The surface that this nanobody covered in the models was built from two helical regions of a bacterial Knr4/Smi1-like domain-containing protein, together with nearby loops. Every structure and binding outcome below came from computational prediction, not from measurement.

Target sequence: MDLLSLGEIQRLLLKQYEAFNREIAELNMKNSSLSDDDLVAALNIQLPESFKELILLYDFGELNIGGVFFGQKGDYVEFLKSSNEPGVDPAWWGQGSRPQDRLMIAGTDGYVILLNIADGSIAAYLRTEDYTANKRIADDFERLVRGAGTIYFARKTSEDKRALGEEIARKCGTDVRVKFWEELAQGIT

Starting nanobody: QVQLQESGGGLVQAGGSLRLSCTVSGRTSSYAAMGWFRQAAGKGREFVAAMFEATGRTYHTDSVKGRFTISKDSAKNTMYLQMNSLKPEDTAVYYCAHFEPYINDGKTITEQNWGQGTQVTVSS

A model of the two together, with the target as the first chain:
Amino acid sequence: MDLLSLGEIQRLLLKQYEAFNREIAELNMKNSSLSDDDLVAALNIQLPESFKELILLYDFGELNIGGVFFGQKGDYVEFLKSSNEPGVDPAWWGQGSRPQDRLMIAGTDGYVILLNIADGSIAAYLRTEDYTANKRIADDFERLVRGAGTIYFARKTSEDKRALGEEIARKCGTDVRVKFWEELAQGIT
Amino acid sequence: QVQLQESGGGLVQAGGSLRLSCTVSGRTSSYAAMGWFRQAAGKGREFVAAMFEATGRTYHTDSVKGRFTISKDSAKNTMYLQMNSLKPEDTAVYYCAHFEPYINDGKTITEQNWGQGTQVTVSS
């Protein structure tokens, strides 16, 4: 199966909530009101175009797709700042300064998810490990979101959730031995 | 097939409290949207509160905001509605509901499941 598009994921999330209250549904996976200048002012980081393009289009704040969360409150830029600024405690990088080439952009219960600022690729590592153990899970941010959304809406009818996760991993550009997507599809991240 | 069982209804005096429970069994998903609806005698079913696992958000209709609180015990696969400061206007049959959109064979489906209901009666 192909990865769901961002538009399809947005529509399905809206549909999930319409039965209860349309206003709640309309707040799910919102369009962004950010400008390029807003990002520069907030983060003071040259972001890869593949990541910047999406966060200027969508506000991922407070979104949780299939156990992948993009912050708990506030807009997405607020999450990015609070997770990566000097003095955050505990710091995901441990001691010293945050590595200049990495940014925490999402997480699961068990994983920290990092953006490689140089090339836009996405990696994850277990919260019980040092961040240097991170492994590639997606070619870019779009694939991360599309992979999570596809699992979220397809897993219910999948006869083999591990095989679903393996297929998603391949379409996302995940390292062959990395189990992130298989665990997400099985609901164990 | 998801099955929902409500409990905790009963008779209570105005100003009192009750906690409703909804136990989920069968093929369940933590990604589903769950909530409470109520239906007073001779009236339509109305929305009370919802919990959305995908966003971690809860929502309460205005007439119960500040008095009712929806919550979940994931270990017991049980959703709760804590109802405080009850009013006679809260008298109704309360239903637990579960809604789950998903993809099957390229088609979008929204599964809907309802409990049998539990009566709440608030005396003046």

Both chains were numbered sequentially, without an antibody numbering scheme. On the target, one side of the site ran from L12 to L27 and the other from Y152 to K161, with N64 and Q72 in loops. Each step made replacements in the nanobody and was compared with the parent, the best design up to that point. The starting nanobody could not be placed reliably on the target.

## Step 1: A33F and Y59H

A33F put a ring into CDR1, and Y59H shrank one in CDR2. Neither original residue had a known partner. Predicted binding was reduced. The variant also lacked a reliable placement, so contacts offered no explanation.

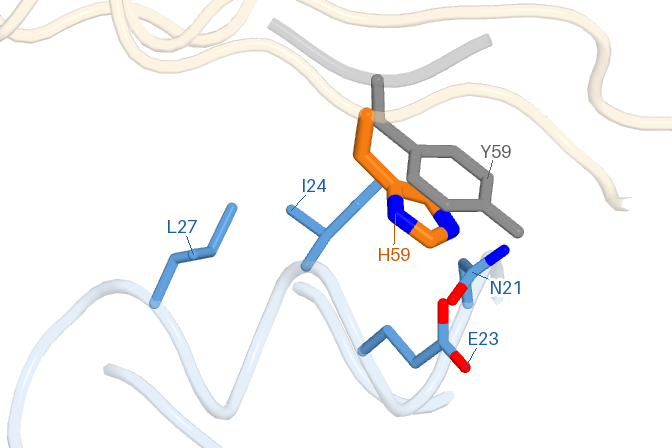
Y59H near target N21, E23, I24 and L27, with the old side chain gray, the new one orange and target residues blue. Only one of the repeated predictions is pictured each time, with dashes for its possible hydrogen bonds; the text counts only contacts that most of the models share.

## Step 2: Y59W and E100H

Y59W enlarged the CDR2 ring, while E100H removed a negative charge from CDR3. Both original residues were without defined contacts. Predicted affinity decreased, and the binding position remained uncertain.

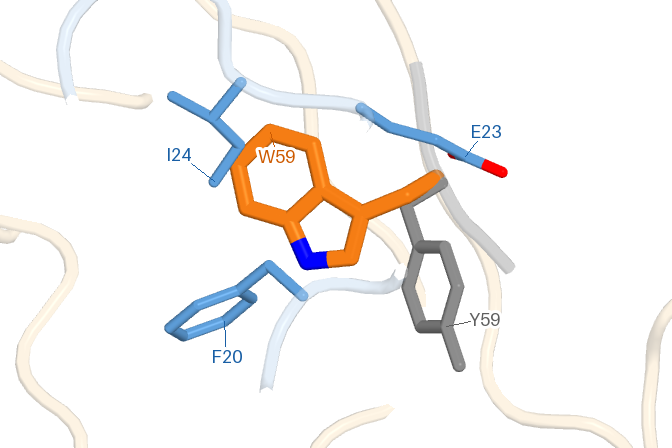
Y59W near target F20, E23 and I24, with the old binder overlaid on the new pose.

## Step 3: Y31K and F99L

Two aromatic residues with no established partners were exchanged, Y31K in CDR1 and F99L in CDR3. The pair was predicted to weaken binding. With no settled complex, the added charge could not be judged apart from the lost rings.

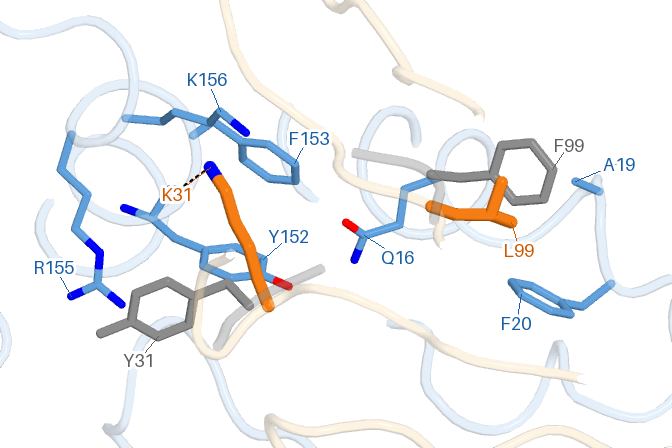
Y31K and F99L with target Q16, A19, F20, Y152, F153, R155 and K156.

## Step 4: Y31A and Y102I

Y31A in CDR1 and Y102I in CDR3 turned two tyrosines, whose contacts were unknown, into aliphatic residues. Predicted binding fell. The model again found no dependable arrangement from which to read a cause.

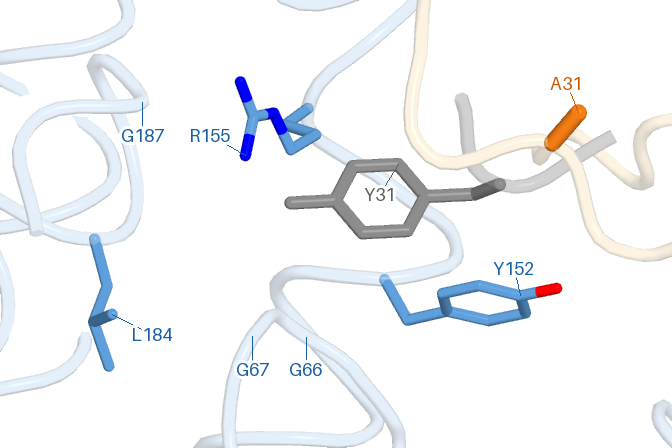
Y31A near target G66, G67, Y152 and R155.

## Step 5: G35Y, A54I and E111D

G35Y in CDR1 and A54I in CDR2 added bulk, and E111D shortened an acidic side chain in CDR3. None of these positions had an assigned partner. Predicted affinity decreased, and the variant's placement stayed unresolved.

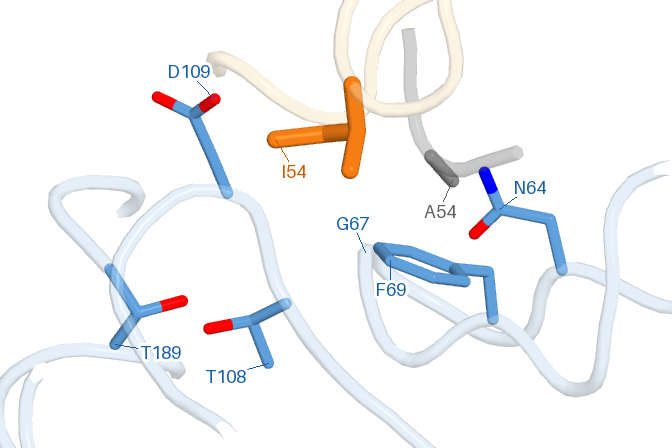
A54I near target N64, G67 and F69, with the old binder overlaid on the new pose.

## Step 6: R27W, Y59W and T108Q

R27W traded a CDR1 charge for a large ring, alongside Y59W in CDR2 and the longer polar side chain of T108Q in CDR3. What the original residues touched was unknown. Predicted binding was essentially unchanged. No trustworthy complex emerged, and the parent was retained.

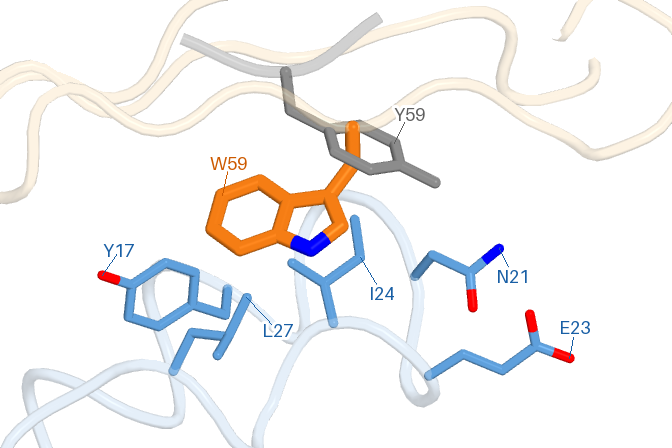
Y59W with target Y17, N21, E23, I24 and L27.

## Step 7: Y31N, A32M and Y59W

Y31N and A32M shifted bulk between neighbouring CDR1 positions, accompanied by Y59W in CDR2. The parent offered no contacts to compare. The combination was predicted to weaken binding, for reasons that the uncertain model could not reveal.

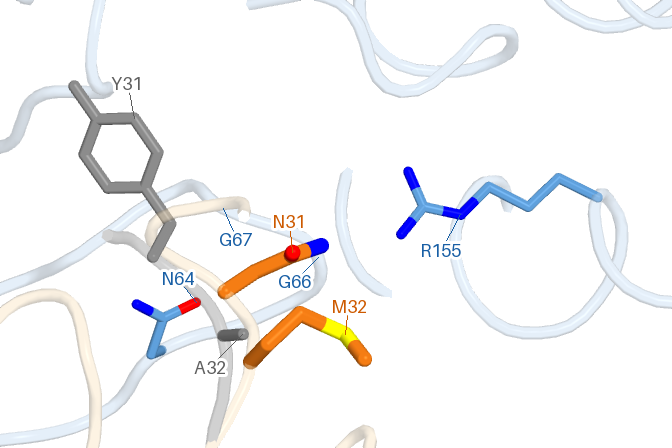
Y31N and A32M near target N64, G66, G67 and R155, with the old binder overlaid on the new pose.

## Step 8: A32N and F52Y

A32N added an amide to CDR1 and F52Y a hydroxyl to CDR2, both at positions without known partners. Predicted binding was reduced. No reliable interface formed, and the starting sequence remained the parent.

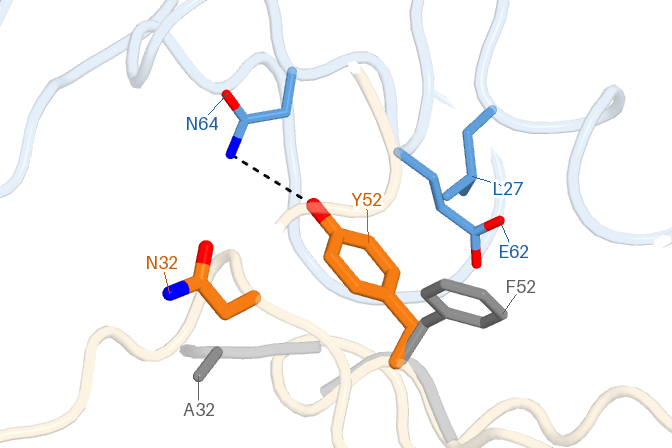
F52Y and A32N near target L27, E62 and N64, with the old binder overlaid on the new pose.

## Step 9: S30D and N104D

S30D in CDR1 and N104D in CDR3 replaced neutral polar residues, neither with a defined contact, by aspartates. Predicted binding improved, and both replacements were carried forward.

The nanobody now took up a credible position, with D30 grazing target R155 and D104 resting against target T157. That stretch of the target carried R155, K156 and K161, so added negative charge plausibly suited it. The share of each aspartate could not be separated.

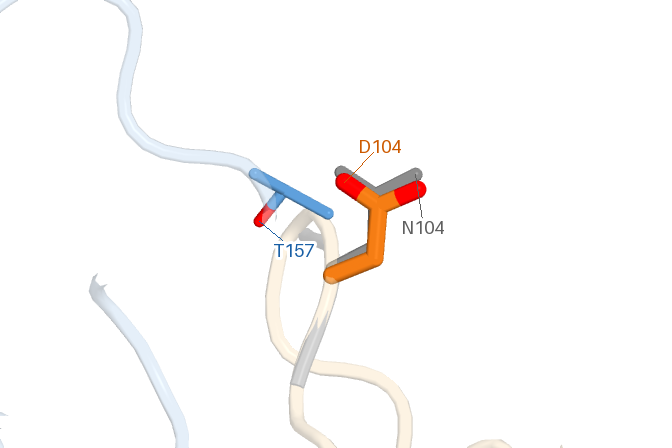
N104D with target T157.

## Step 10: G35R and D104L

G35R introduced a long, charged side chain where a CDR1 glycine had lightly touched target F20. D104L made the CDR3 residue against target T157 hydrophobic. Predicted affinity decreased sharply.

The defined placement was lost, and the parent was kept. Arginine may have crowded F20, while leucine gave up a negative charge beside a basic region. Either could have been responsible.

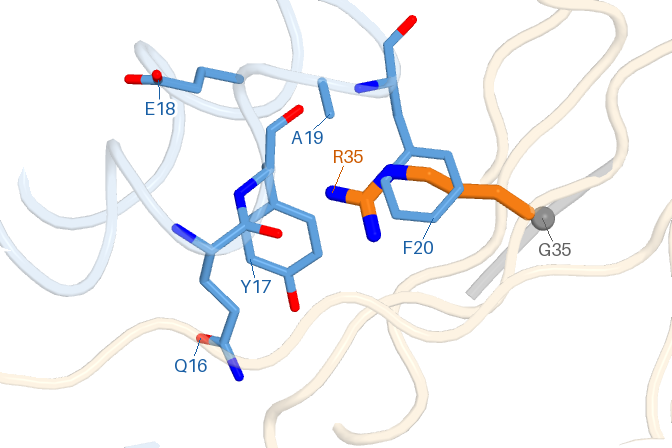
G35R near target Q16, Y17, E18, A19 and F20, with the variant overlaid on the parent's pose.

## Step 11: P101T and Y102D

Both replacements fell in CDR3. P101T altered a proline lying against target L12, K15, Q16 and F153, and Y102D removed a ring resting on target K156 and T157. The modelled interface deteriorated.

The variant could no longer be positioned with confidence. Loss of nonpolar packing was a plausible cause, and an added acid near K156 did not suffice to rescue the pair.

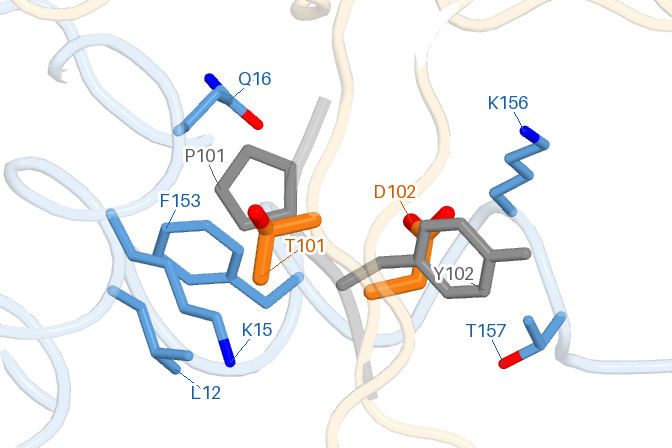
P101T and Y102D with target L12, K15, Q16, F153, K156 and T157.

## Step 12: Y31T, A33T and I103V

Y31T and A33T changed CDR1, and I103V trimmed CDR3. Y31 had hydrogen-bonded to target N64, made backbone hydrogen bonds to Q16 and Y152, and lain against N64, G66, G67 and Y152. A33 had touched target Q16, Y17 and F20. I103 had contacted target L4 and L12, with backbone hydrogen bonds to F153 and T157. Predicted affinity increased, and this variant became the parent.

The nanobody shifted on the target. T31 kept the backbone bond to Q16 and sat against Y152 and F153, while T33 stayed on F20 and gained a hydrogen bond to the Q16 backbone. V103 retained its backbone bonds and touched L4 and F153. Elsewhere, binder S29 met target K156, and the D30 backbone bonded to target Y152. The smaller side chains may have allowed a better seating, with the T33 hydroxyl adding an anchor, but no replacement was isolated.

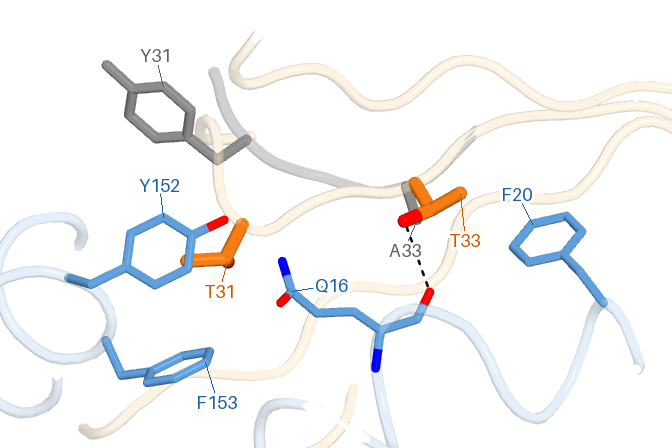
Y31T and A33T with target Q16, F20, Y152 and F153, with the old binder overlaid on the new pose.

## Step 13: T31S and T55P

T31S removed a methyl group from the CDR1 residue that touched target Y152 and F153 and bonded through its backbone to Q16. T55P replaced a CDR2 residue at the fringe of target E26. Predicted binding was reduced.

S31 preserved the same partners, and P55 only brushed target N64, so the contacts explained little. Proline might have constrained CDR2 unfavourably, or serine might have packed less snugly.

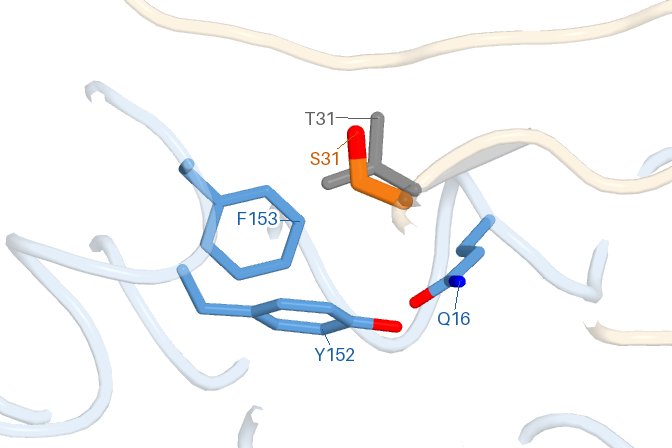
T31S with target Q16, Y152 and F153.

## Step 14: A50S and V103A

A50S added a hydroxyl to a CDR2 residue against target F20. V103A shortened the CDR3 residue that touched target L4 and F153 and made backbone bonds to F153 and T157. Together they were predicted to weaken binding greatly.

No reliable complex remained. Each replacement reduced nonpolar character beside a target phenylalanine, which probably undermined packing at one or both sites.

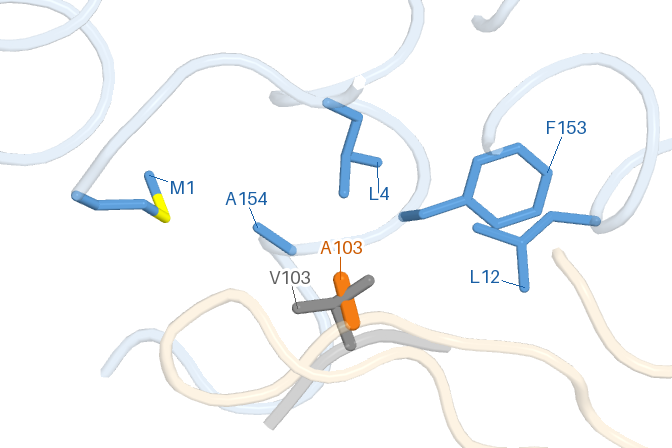
V103A with target M1, L4, L12, F153 and A154.

## Step 15: G35L, F52W and Y59F

G35L added bulk at the edge of target F20. In CDR2, F52W enlarged a ring lying on target E26 and L27, and Y59F removed the hydroxyl from a residue that touched I24 and hydrogen-bonded to E26. The modelled interface deteriorated.

L35 packed against F20, but binder F99 lost its own contact there. W52 now touched target Y17 instead, and F59 kept I24 without the E26 bond. The larger residues seemed to disturb existing packing, and the lost hydrogen bond may have added to the cost.

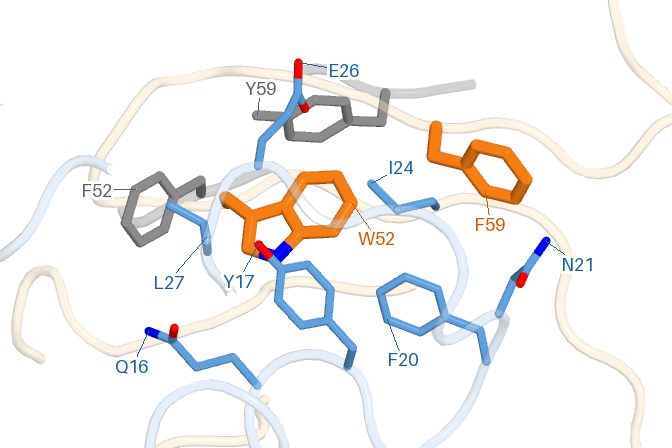
F52W and Y59F with target Q16, Y17, F20, N21, I24, E26 and L27.

## Step 16: P101V and T110E

In CDR3, P101V replaced the proline that touched target L12, K15, Q16 and F153, and T110E placed an acid where threonine had rested on K15. Predicted binding improved, and both replacements passed into the parent.

V101 touched only K15 and Q16, while E110 kept its packing against K15 and formed a salt bridge with it. Charge pairing was the most visible explanation, although valine could also have helped by freeing the backbone while staying nonpolar.

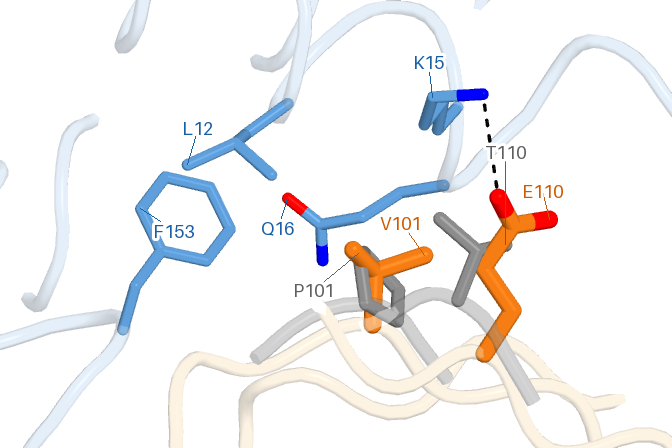
P101V and T110E with target L12, K15, Q16 and F153.

## Step 17: G35Q and V103G

G35Q placed an amide at the CDR1 position that skimmed target F20. V103G removed the CDR3 side chain from a residue that both packed on target F153 and paired with its backbone. Predicted affinity decreased steeply.

Q35 contacted F20, and binder F99 gained a contact with target Q16. G103 made backbone bonds to F153 and T157 but no longer packed on F153. Binder T33 and D104 also lost their hydrogen bonds to target Q16 and T157, respectively. Crowding near F20 and a looser CDR3 were both plausible causes.

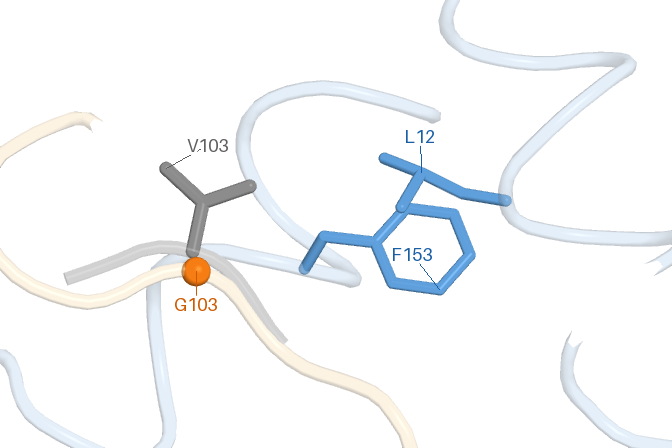
V103G with target L12 and F153.

## Step 18: Y102W and E111Q

In CDR3, Y102W enlarged the ring on target K156 and T157, and E111Q neutralised a residue that only grazed K156. Predicted binding was about the same, so the parent stayed.

W102 kept the same partners, and Q111 had no persistent contact. Binder V103 gained packing on target L12, while D104 lost its packing on T157. Position 102 appeared to tolerate either ring, and the peripheral charge at 111 seemed dispensable, unless the effects cancelled.

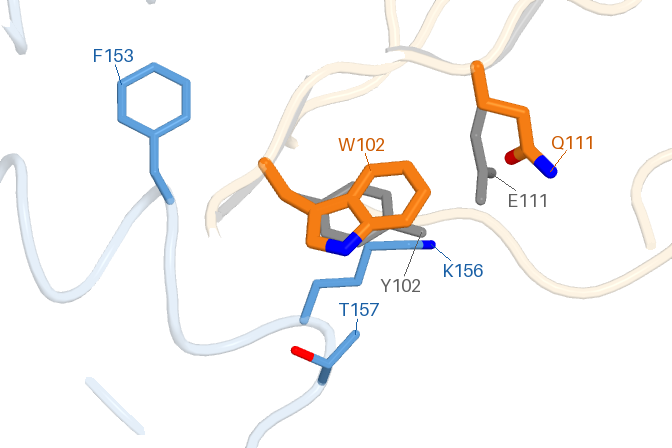
Y102W and E111Q with target F153, K156 and T157.

## The resulting design

The best design came from step 16 and carried S30D, Y31T, A33T, P101V, I103V, N104D and T110E. Its predicted binding was far better than that of the starting nanobody, and its interface was modelled with confidence.

Final nanobody: QVQLQESGGGLVQAGGSLRLSCTVSGRTSDTATMGWFRQAAGKGREFVAAMFEATGRTYHTDSVKGRFTISKDSAKNTMYLQMNSLKPEDTAVYYCAHFEVYVDDGKTIEEQNWGQGTQVTVSS

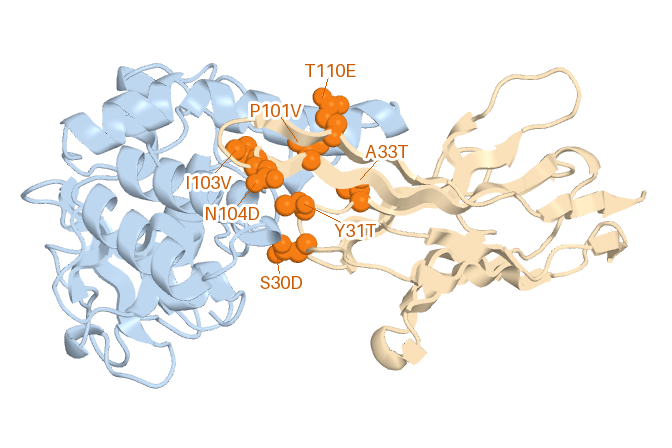
The whole complex, with the target pale blue, the binder pale orange and side chains that differ from the start as orange spheres.

## What the predictions favored

The predictions favored nonpolar packing around two target phenylalanines. F20 was surrounded by binder T33, F37, F47, A50 and F99, while F153 met V103 through both side chain and backbone. Compact threonines at binder positions 31 and 33 supplied hydrogen bonds to target Q16, and valine at 101 lay against K15 and Q16.

Acidic binder residues suited the target's basic side chains: D30 paired with R155, E100 with K156 and E110 with K15. D104 hydrogen-bonded to T157, beside an aromatic residue at 102. In CDR2, F52 and Y59 covered target I24, with Y59 and T55 hydrogen-bonding to E26. Like charges remained where binder R27 approached K161 and binder K65 approached R22.

Because replacements came in groups, the cautions were inferences. The models argued against enlarging binder G35, shrinking position 103 below valine, making A50 or the 101–102 pair more polar, and giving up the acid at 104 or the hydroxyl of Y59. They favored small residues that left room for the target's rings, bordered by well-placed hydrogen bonds and complementary charges.